# Side-chain swaps in a nanobody against an SprT-like domain-containing protein

Target, SprT-like domain-containing protein: MNSPVETPYGAKVAFIRSRTAWATLFGEKPAEGVYGLCDWSGDTVCVGVFRGGLQTLCHECVHAALFILDGAGVDVTESNGEPLAYLTDFLFGKGRHALWATRACRPA

Starting nanobody, numbered sequentially rather than by an antibody scheme: EVQLVESGGGLVQTGDSLRLSCAASGSNVNPFLSAWFRQAPGKQRELVARVFINGNPDYADFAKVRFTISRDTAKQTVYLQMSSLRPEDTAVYYCAVIADADLYWGQGTQVTVSS

Predicted structure:
Amino acid sequence: MNSPVETPYGAKVAFIRSRTAWATLFGEKPAEGVYGLCDWSGDTVCVGVFRGGLQTLCHECVHAALFILDGAGVDVTESNGEPLAYLTDFLFGKGRHALWATRACRPA
Amino acid sequence: EVQLVESGGGLVQTGDSLRLSCAASGSNVNPFLSAWFRQAPGKQRELVARVFINGNPDYADFAKVRFTISRDTAKQTVYLQMSSLRPEDTAVYYCAVIADADLYWGQGTQVTVSS
């Protein structure tokens, strides 16, 4: 599957592995020391993970979930934070698959 | 895995038009981004045009008027229609796509525009 991930909130999420791919999307190459980025491109939140593996993915998925919930008008402090927790968990699972499924080695 | 093959390059005269094609193969892909880049001798590779999965195009300033990017998803092909070609458009033109979280490149097709 090469399409962005659909979310229940209408926004989509695309996972990006390289700084060069990020530069192609956003016009500027991230500095060598940047581990990950998260930003909107149209109706899609792009989650870049360039270094730091699953820790970086987790970090950027929180940003992506916050972007999406803010866009949907959801107050992340209500319902004991369940919308944020669920969406972060969902995006982390999708991102782990997308970022490592196209390589020879996958996370255990 | 995505494999890209460019075609349609060649030698043309100033003022001519060309249509470059980039065919994707190896898997059934729907790239998040498809793009054309070019690289003239001694110069850095530069973006010419890109088209997002939703169909929205974006162009470098030099390409805005003379070039049109499009795609045919049924054929898994991305096109660059180039009009009013000039000698300074002489370069190797590369197709690129973002798919499966990665950027993939074709081998390039030479475009030479003579005076």
């Amino acid at each position: 599957m090469n399409s962005p991930v659909e979310t229940p909130y209408g926004a989509k999420v695309a996972f990006i592995r390289s700084r060069t791919a990020w530069a192609t999307l956003f016009g500027e190459k991230p500095a060598e020391g940047v581990y990950g980025l998260c930003d909107w491109s149209g109706d899609t939140v792009c989650v870049g993970v360039f270094r730091g593996g699953l820790q970086t993915l987790c970090h950027e998925c929180v940003h992506a979930a916050l972007f999406i919930l803010d866009g949907a008008g959801v107050d992340v402090t209500e319902s004991n934070g369940e919308p944020l927790a669920y969406l972060t968990d969902f995006l982390f699972g999708k991102g782990r698959h997308a970022l490592w499924a196209t390589r020879a080695c996958r996370p255990a | 895995e995505v494999q890209l093959v460019e075609s349609g390059g060649g030698l043309v005269q100033t003022g001519d038009s060309l249509r470059l094609s980039c065919a994707a193969s190896g898997s059934n892909v729907n790239p998040f981004l498809s793009a054309w880049f070019r690289q003239a001798p001694g110069k850095q590779r530069e973006l010419v045009a890109r088209v997002f999965i939703n169909g929205n195009p974006d162009y470098a300033d030099f390409a805005k008027v003379r070039f049109t990017i499009s795609r045919d998803t049924a054929k898994q092909t991305v096109y660059l229609q180039m009009s009013s070609l000039r000698p300074e458009d002489t370069a190797v033109y590369y197709c690129a796509v973002i798919a499966d979280a990665d950027l993939y490149w074709g081998q390039g097709t030479q475009v030479t525009v003579s005076s």

All structures and effects here are computed predictions, not measurements.

## Round 1

Effect of p.Ile98Val/p.Ala101Pro on predicted target engagement: sharply reduced relative to the baseline, which is the starting design.

Both swaps sit in CDR3. Binder Ile98 rests against the target helix at Ala21, Thr24 and Leu25, while binder Ala101 touches target Ile16 and Arg17 and makes a main-chain hydrogen bond with the latter. Valine shortens one side chain and proline stiffens the loop. The variant has no reliable pose, so the cause is unresolved, and the baseline stands.

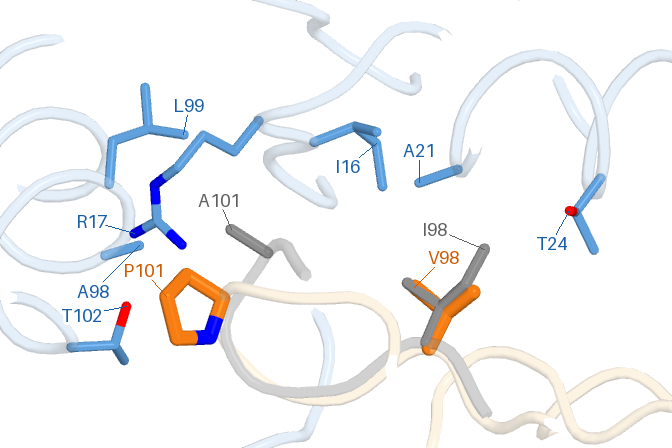
Swaps p.Ile98Val/p.Ala101Pro overlaid on the baseline pose near target Ile16, Arg17, Ala21 and Thr24, with old side chains gray, new ones orange and target residues blue. Each close-up shows one of several predicted models, with close polar atoms joined by dashes; the discussion ignores those that don't recur across predictions.

## Round 2

Note on p.Leu33Asp: predicted binding goes down steeply.

Binder Leu33, in CDR1, lies against target Thr24 and Leu25. With aspartate there, the nanobody cannot be placed with confidence. The likely problem is that a carboxylate gives up water to enter this largely nonpolar contact and finds no charged partner in return. Leucine stays.

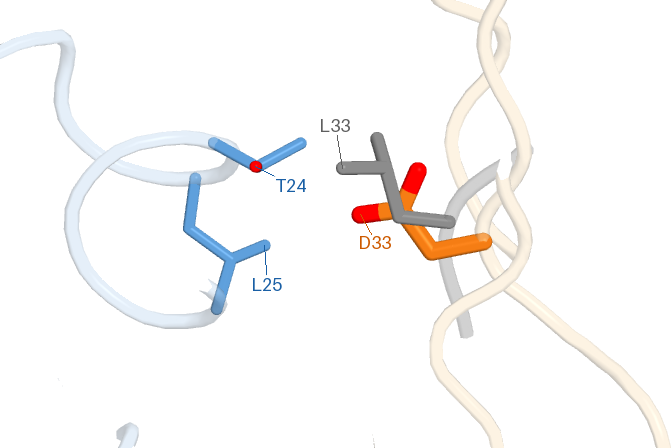
Swap p.Leu33Asp overlaid on the baseline pose beside target Thr24 and Leu25.

## Round 3

Trying p.Arg50Ser/p.Ile98Val, binding to the target drops far below the baseline, per model.

Binder Arg50, in CDR2, hydrogen-bonds to the backbone of target Thr24 and Leu25, and binder Ile98 touches the same residues. No dependable pose remains. Serine is probably too short to make arginine's bonds, although the paired swaps cannot be separated. Neither is kept.

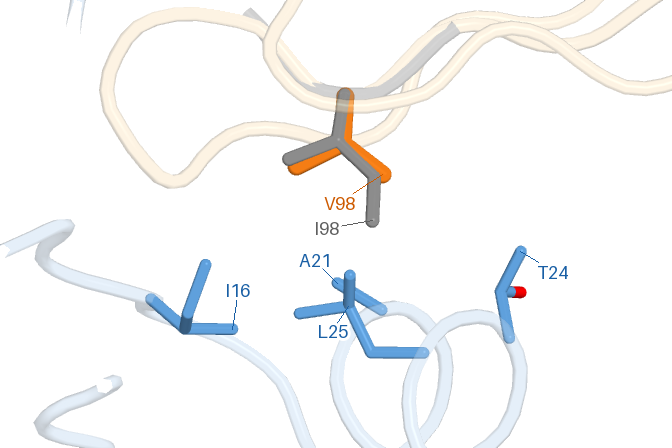
Swap p.Ile98Val overlaid on the baseline pose among target Ile16, Ala21, Thr24 and Leu25.

## Round 4

Entry for p.Leu33Ile/p.Asp102Lys: a large predicted regression from the baseline.

Isoleucine keeps binder position 33 hydrophobic but branches closer to the backbone, which may alter its fit against target Thr24 and Leu25. In CDR3, binder Asp102 forms a salt bridge with target Arg17, and lysine would put like charges together. Either could explain the uncertain placement, and both are dropped.

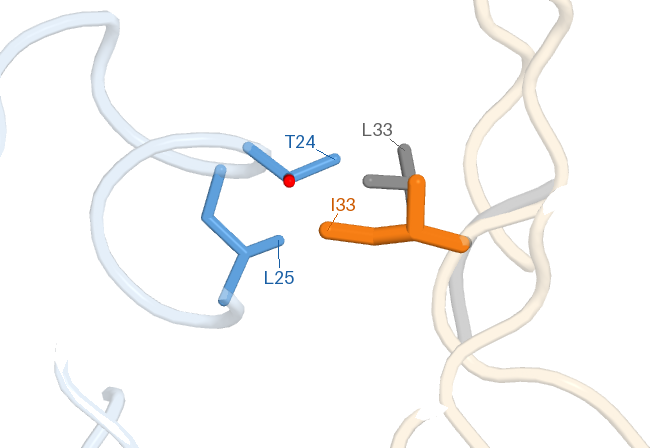
Swap p.Leu33Ile overlaid on the baseline pose next to target Thr24 and Leu25.

## Round 5

Effect of p.Arg50Gly/p.Asp102Gln on modelled target engagement: greatly reduced relative to the baseline.

Glycine removes the binder side chain that bonds to the backbone of target Thr24 and Leu25. Glutamine can still hydrogen-bond, but lacks the charge that pairs binder Asp102 with target Arg17. Weakening two polar links at once plausibly explains why no clear pose emerges. The baseline is unchanged.

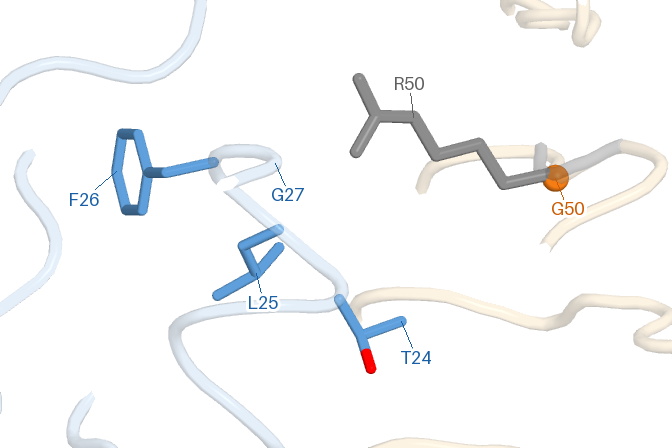
Swap p.Arg50Gly overlaid on the baseline pose by target Thr24, Leu25, Phe26 and Gly27.

## Round 6

Note on p.Phe32Val/p.Arg50Tyr: expected binding falls a long way.

Binder Phe32, in CDR1, fills a mostly nonpolar patch formed by target Pro4, Ala14, Leu25, Thr44 and Cys46. Valine has much less reach, and tyrosine at binder position 50 cannot mimic arginine's flexible spread of hydrogen-bond donors. The complex is too uncertain to apportion the loss, and the pair is discarded.

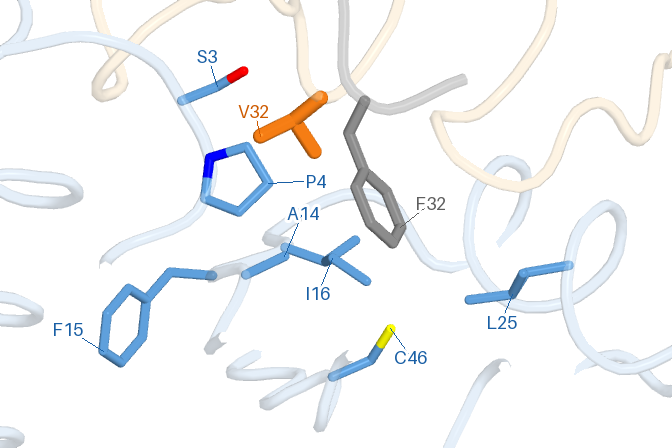
Swap p.Phe32Val with target Pro4, Ala14, Leu25 and Cys46.

## Round 7

Trying p.Phe32Leu/p.Ile98Val, binding to the target rises markedly, per model.

Binder Leu32 keeps only target Ala14 and Leu25 from phenylalanine's patch, while binder Val98 retains isoleucine's contacts with target Ala21, Thr24 and Leu25. Binder Asp102 stops leaning on target Arg17 and gains a hydrogen bond to target Ser18.

These contacts do not readily explain so large a gain. Smaller hydrophobic side chains may let the loops settle better, but neither swap is isolated. Valine also appears in rounds 1 and 3, so its value evidently depends on its company. This variant becomes the baseline.

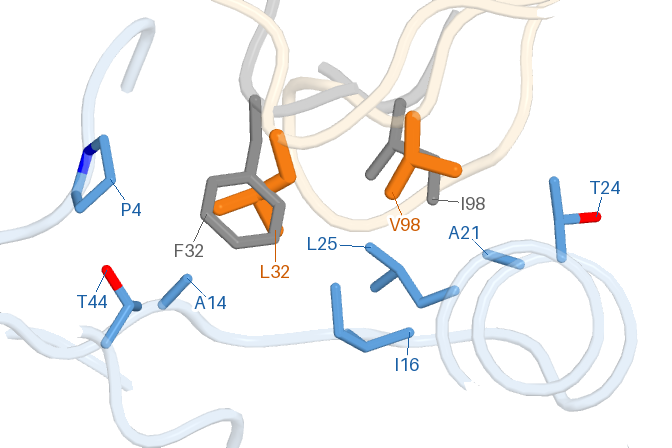
Swaps p.Phe32Leu/p.Ile98Val among target Pro4, Ala14, Ala21, Thr24, Leu25 and Thr44.

## Round 8

Entry for p.Leu103Pro: a severe predicted setback against the baseline.

Binder Leu103, in CDR3, covers target Thr20, Ala21 and Thr24 along one face of the helix. Proline leaves no trustworthy pose. Its ring probably cannot reach across that surface, and it also constrains the loop's backbone. Leucine is retained.

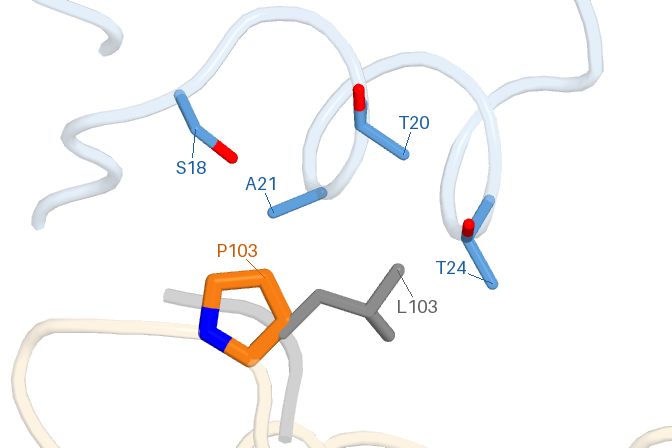
Swap p.Leu103Pro overlaid on the baseline pose near target Ser18, Thr20, Ala21 and Thr24.

## Round 9

Effect of p.Phe52Leu on computed target engagement: heavily reduced relative to the baseline.

Binder Phe52, in CDR2, sits against target Leu25. Leucine only grazes that residue and target Ser41. Being hydrophobic is apparently not enough here, and the ring's length and broad face seem necessary to close the gap. Phenylalanine stays.

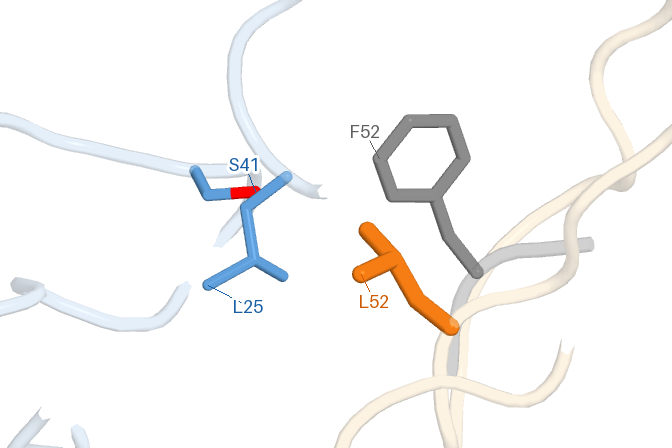
Swap p.Phe52Leu beside target Leu25 and Ser41.

## Round 10

Note on p.Val29Asn/p.Ala101Pro: predicted binding goes up.

In CDR1, binder Val29 only brushes target Asn2, whereas Asn29 settles against target Met1. Binder Pro101 gives up alanine's contact with target Ile16 but keeps both the packing and the main-chain bond with target Arg17. Proline has no backbone NH, so that bond presumably uses its carbonyl.

Binder Val2 and Val97 also gain contact with target Met1, and binder Leu32 reaches target Thr44. Binder Ile53 loses target Pro4, and binder Asp100 loses a backbone hydrogen bond to target Arg17. A better hold on the target's N-terminus or a stiffer CDR3 could account for the net gain. Both swaps join the baseline, including the proline rejected in round 1 on a different background.

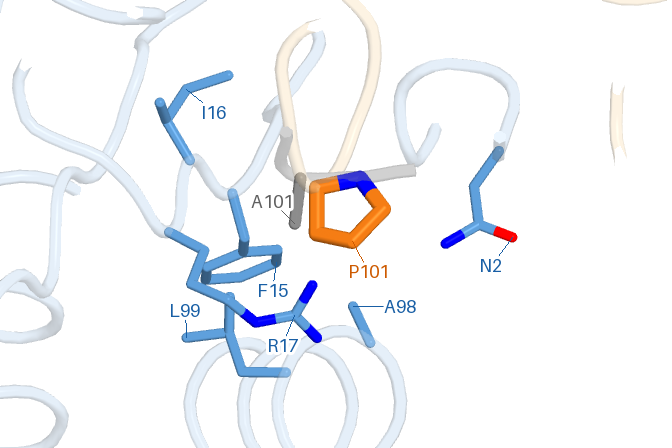
Swap p.Ala101Pro with target Asn2, Phe15, Ile16 and Arg17.

## Round 11

Trying p.Leu103Tyr, binding to the target drops sharply, per model.

Tyrosine replaces the binder leucine covering target Thr20, Ala21 and Thr24, and no convincing pose results. A long, rigid ring may fit poorly against the helix. Together with the proline result, this suggests a need for leucine's particular shape. The baseline holds.

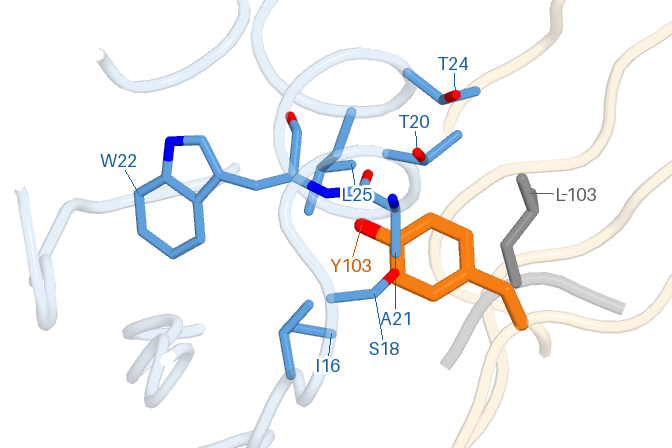
Swap p.Leu103Tyr overlaid on the baseline pose by target Thr20, Ala21, Trp22 and Thr24.

## Round 12

Entry for p.Asp100Glu: a predicted improvement on the baseline.

Binder Asp100, in CDR3, hydrogen-bonds to target Asn2, including a link between their main chains, and to the backbone of target Phe15. It also touches both residues and target Ala14. Glutamate preserves the bonds and trades the Ala14 contact for target Ala98. Elsewhere, binder Asn30 gains a backbone hydrogen bond to target Ser3, and binder Leu32 reaches target Pro4 and Cys46.

The extra methylene may let the carboxylate keep its partners while CDR1 seats more closely. Glu100 enters the baseline.

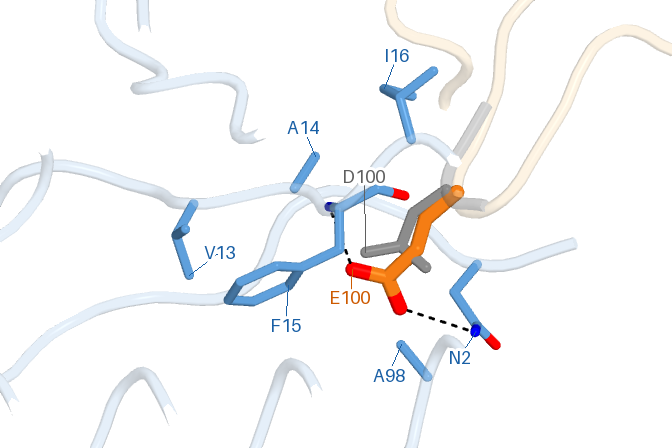
Swap p.Asp100Glu among target Asn2, Ala14, Phe15 and Ala98.

## Round 13

Effect of p.Arg50Leu/p.Ile53Ser on predicted target engagement: far below the baseline.

Leucine's side chain cannot make binder Arg50's hydrogen bonds to the backbone of target Thr24 and Leu25. Serine removes the nonpolar bulk of binder Ile53, also in CDR2, which in this baseline again touches target Pro4. The pose becomes unreliable and both swaps are rejected. Every replacement of Arg50 so far fares badly, though always alongside another swap.

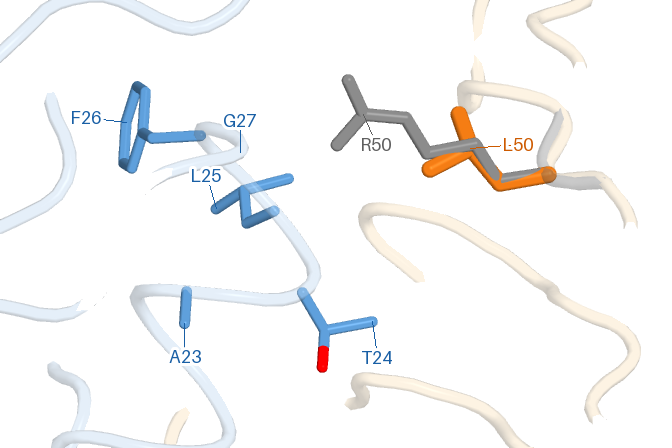
Swap p.Arg50Leu overlaid on the baseline pose near target Ala23, Thr24, Leu25, Phe26 and Gly27.

## Round 14

Note on p.Leu103Gln: modelled binding goes down substantially.

Glutamine is close to leucine in size, but presents a polar amide to target Thr20, Ala21 and Thr24. The nanobody again lacks a credible placement. With proline and tyrosine also disfavored, binder position 103 appears to need both nonpolar character and the appropriate shape. Leucine remains.

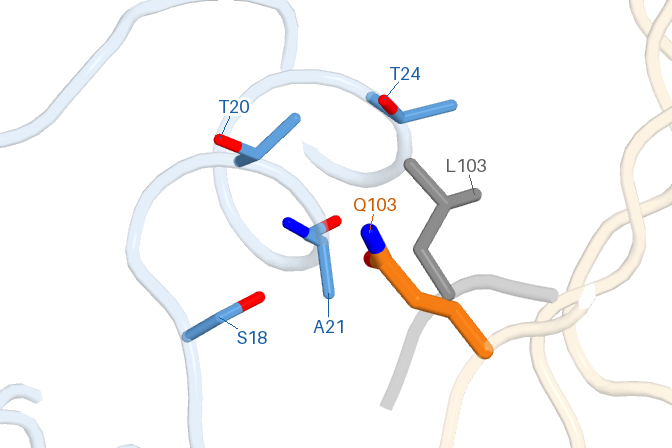
Swap p.Leu103Gln overlaid on the baseline pose beside target Ser18, Thr20, Ala21 and Thr24.

## Round 15

Trying p.Leu32Ile/p.Leu33Arg, binding to the target falls steeply, per model.

Binder Leu32 by now spans target Pro4, Ala14, Leu25, Thr44 and Cys46, a fit that isoleucine's earlier branch may disturb. Arginine puts a long, charged group where binder Leu33 meets target Thr24 and Leu25. That would echo the trouble with aspartate, but with two swaps and no firm pose the cause stays open. Neither is carried forward.

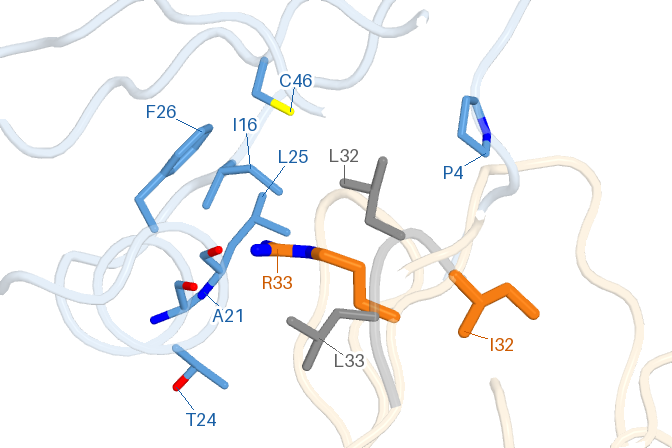
Swaps p.Leu32Ile/p.Leu33Arg overlaid on the baseline pose among target Pro4, Thr24, Leu25 and Cys46.

## Round 16

Entry for p.Leu33Tyr/p.Glu100Trp: a major predicted regression from the baseline.

Tyrosine may crowd the space binder Leu33 occupies against target Thr24 and Leu25. Tryptophan replaces the carboxylate through which binder Glu100 engages target Asn2 and Phe15 with a bulky ring system. No pose is well supported, and either swap could be responsible. The baseline stands.

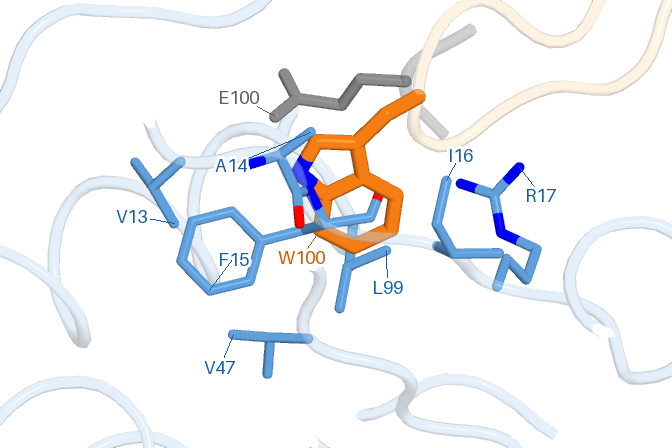
Swap p.Glu100Trp overlaid on the baseline pose by target Val13, Ala14, Phe15, Ile16 and Arg17.

## Round 17

Effect of p.Glu100Gly on predicted target engagement: reduced relative to the baseline.

Binder Gly100 keeps the main-chain bond with target Asn2 but loses glutamate's other hydrogen bonds and its packing against target Asn2, Phe15 and Ala98. Binder Val2 and Asn29 also let go of target Met1, and binder Leu32 loses target Pro4. The acidic side chain thus seems to steady the wider hold on the target's N-terminus. Glutamate stays.

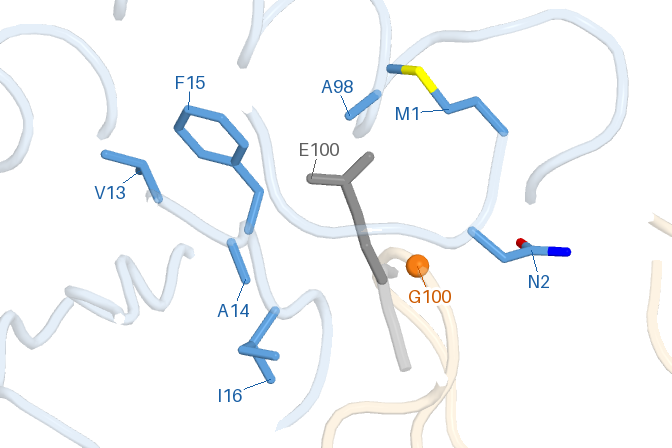
Swap p.Glu100Gly with target Met1, Asn2, Phe15 and Ala98.

## What the target wants from a binder

The best design is the round 12 baseline, p.Val29Asn/p.Phe32Leu/p.Ile98Val/p.Asp100Glu/p.Ala101Pro. It has a confidently modelled interface and is predicted to bind far better than the starting nanobody.

Final sequence: EVQLVESGGGLVQTGDSLRLSCAASGSNNNPLLSAWFRQAPGKQRELVARVFINGNPDYADFAKVRFTISRDTAKQTVYLQMSSLRPEDTAVYYCAVVAEPDLYWGQGTQVTVSS

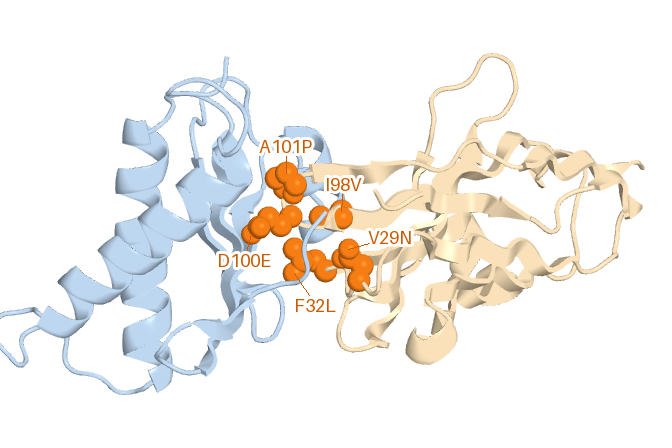
The final complex, with the target pale blue, the binder pale orange and side chains that differ from the start as orange spheres.

The predictions favor closely fitted nonpolar cover over the target helix, centered on Thr24 and Leu25. Single swaps support leucine at binder positions 33 and 103 and an aromatic ring at 52. Binder Leu32 and Val98, favored as a pair, add to that cover, as does the untested framework Phe37.

Around this patch, the predictions favor polar links, many to the target's backbone. Binder Arg50 bonds to target Thr24 and Leu25, though its importance is inferred only from paired swaps. At binder position 100, an acid engages target Asn2 and Phe15, with glutamate preferred to aspartate. Binder Asn29 and Pro101, also favored together, hold target Met1 and Arg17 respectively, and binder Asp102 bonds to target Ser18.

The predictions argue against charge at binder position 33, a smaller side chain at 52, proline, aromatic bulk or an amide at 103, and removing the side chain at 100. Replacing Arg50 or Asp102 looks risky on less direct evidence. A swap rejected in one combination can still belong in a better design, as Val98 and Pro101 show.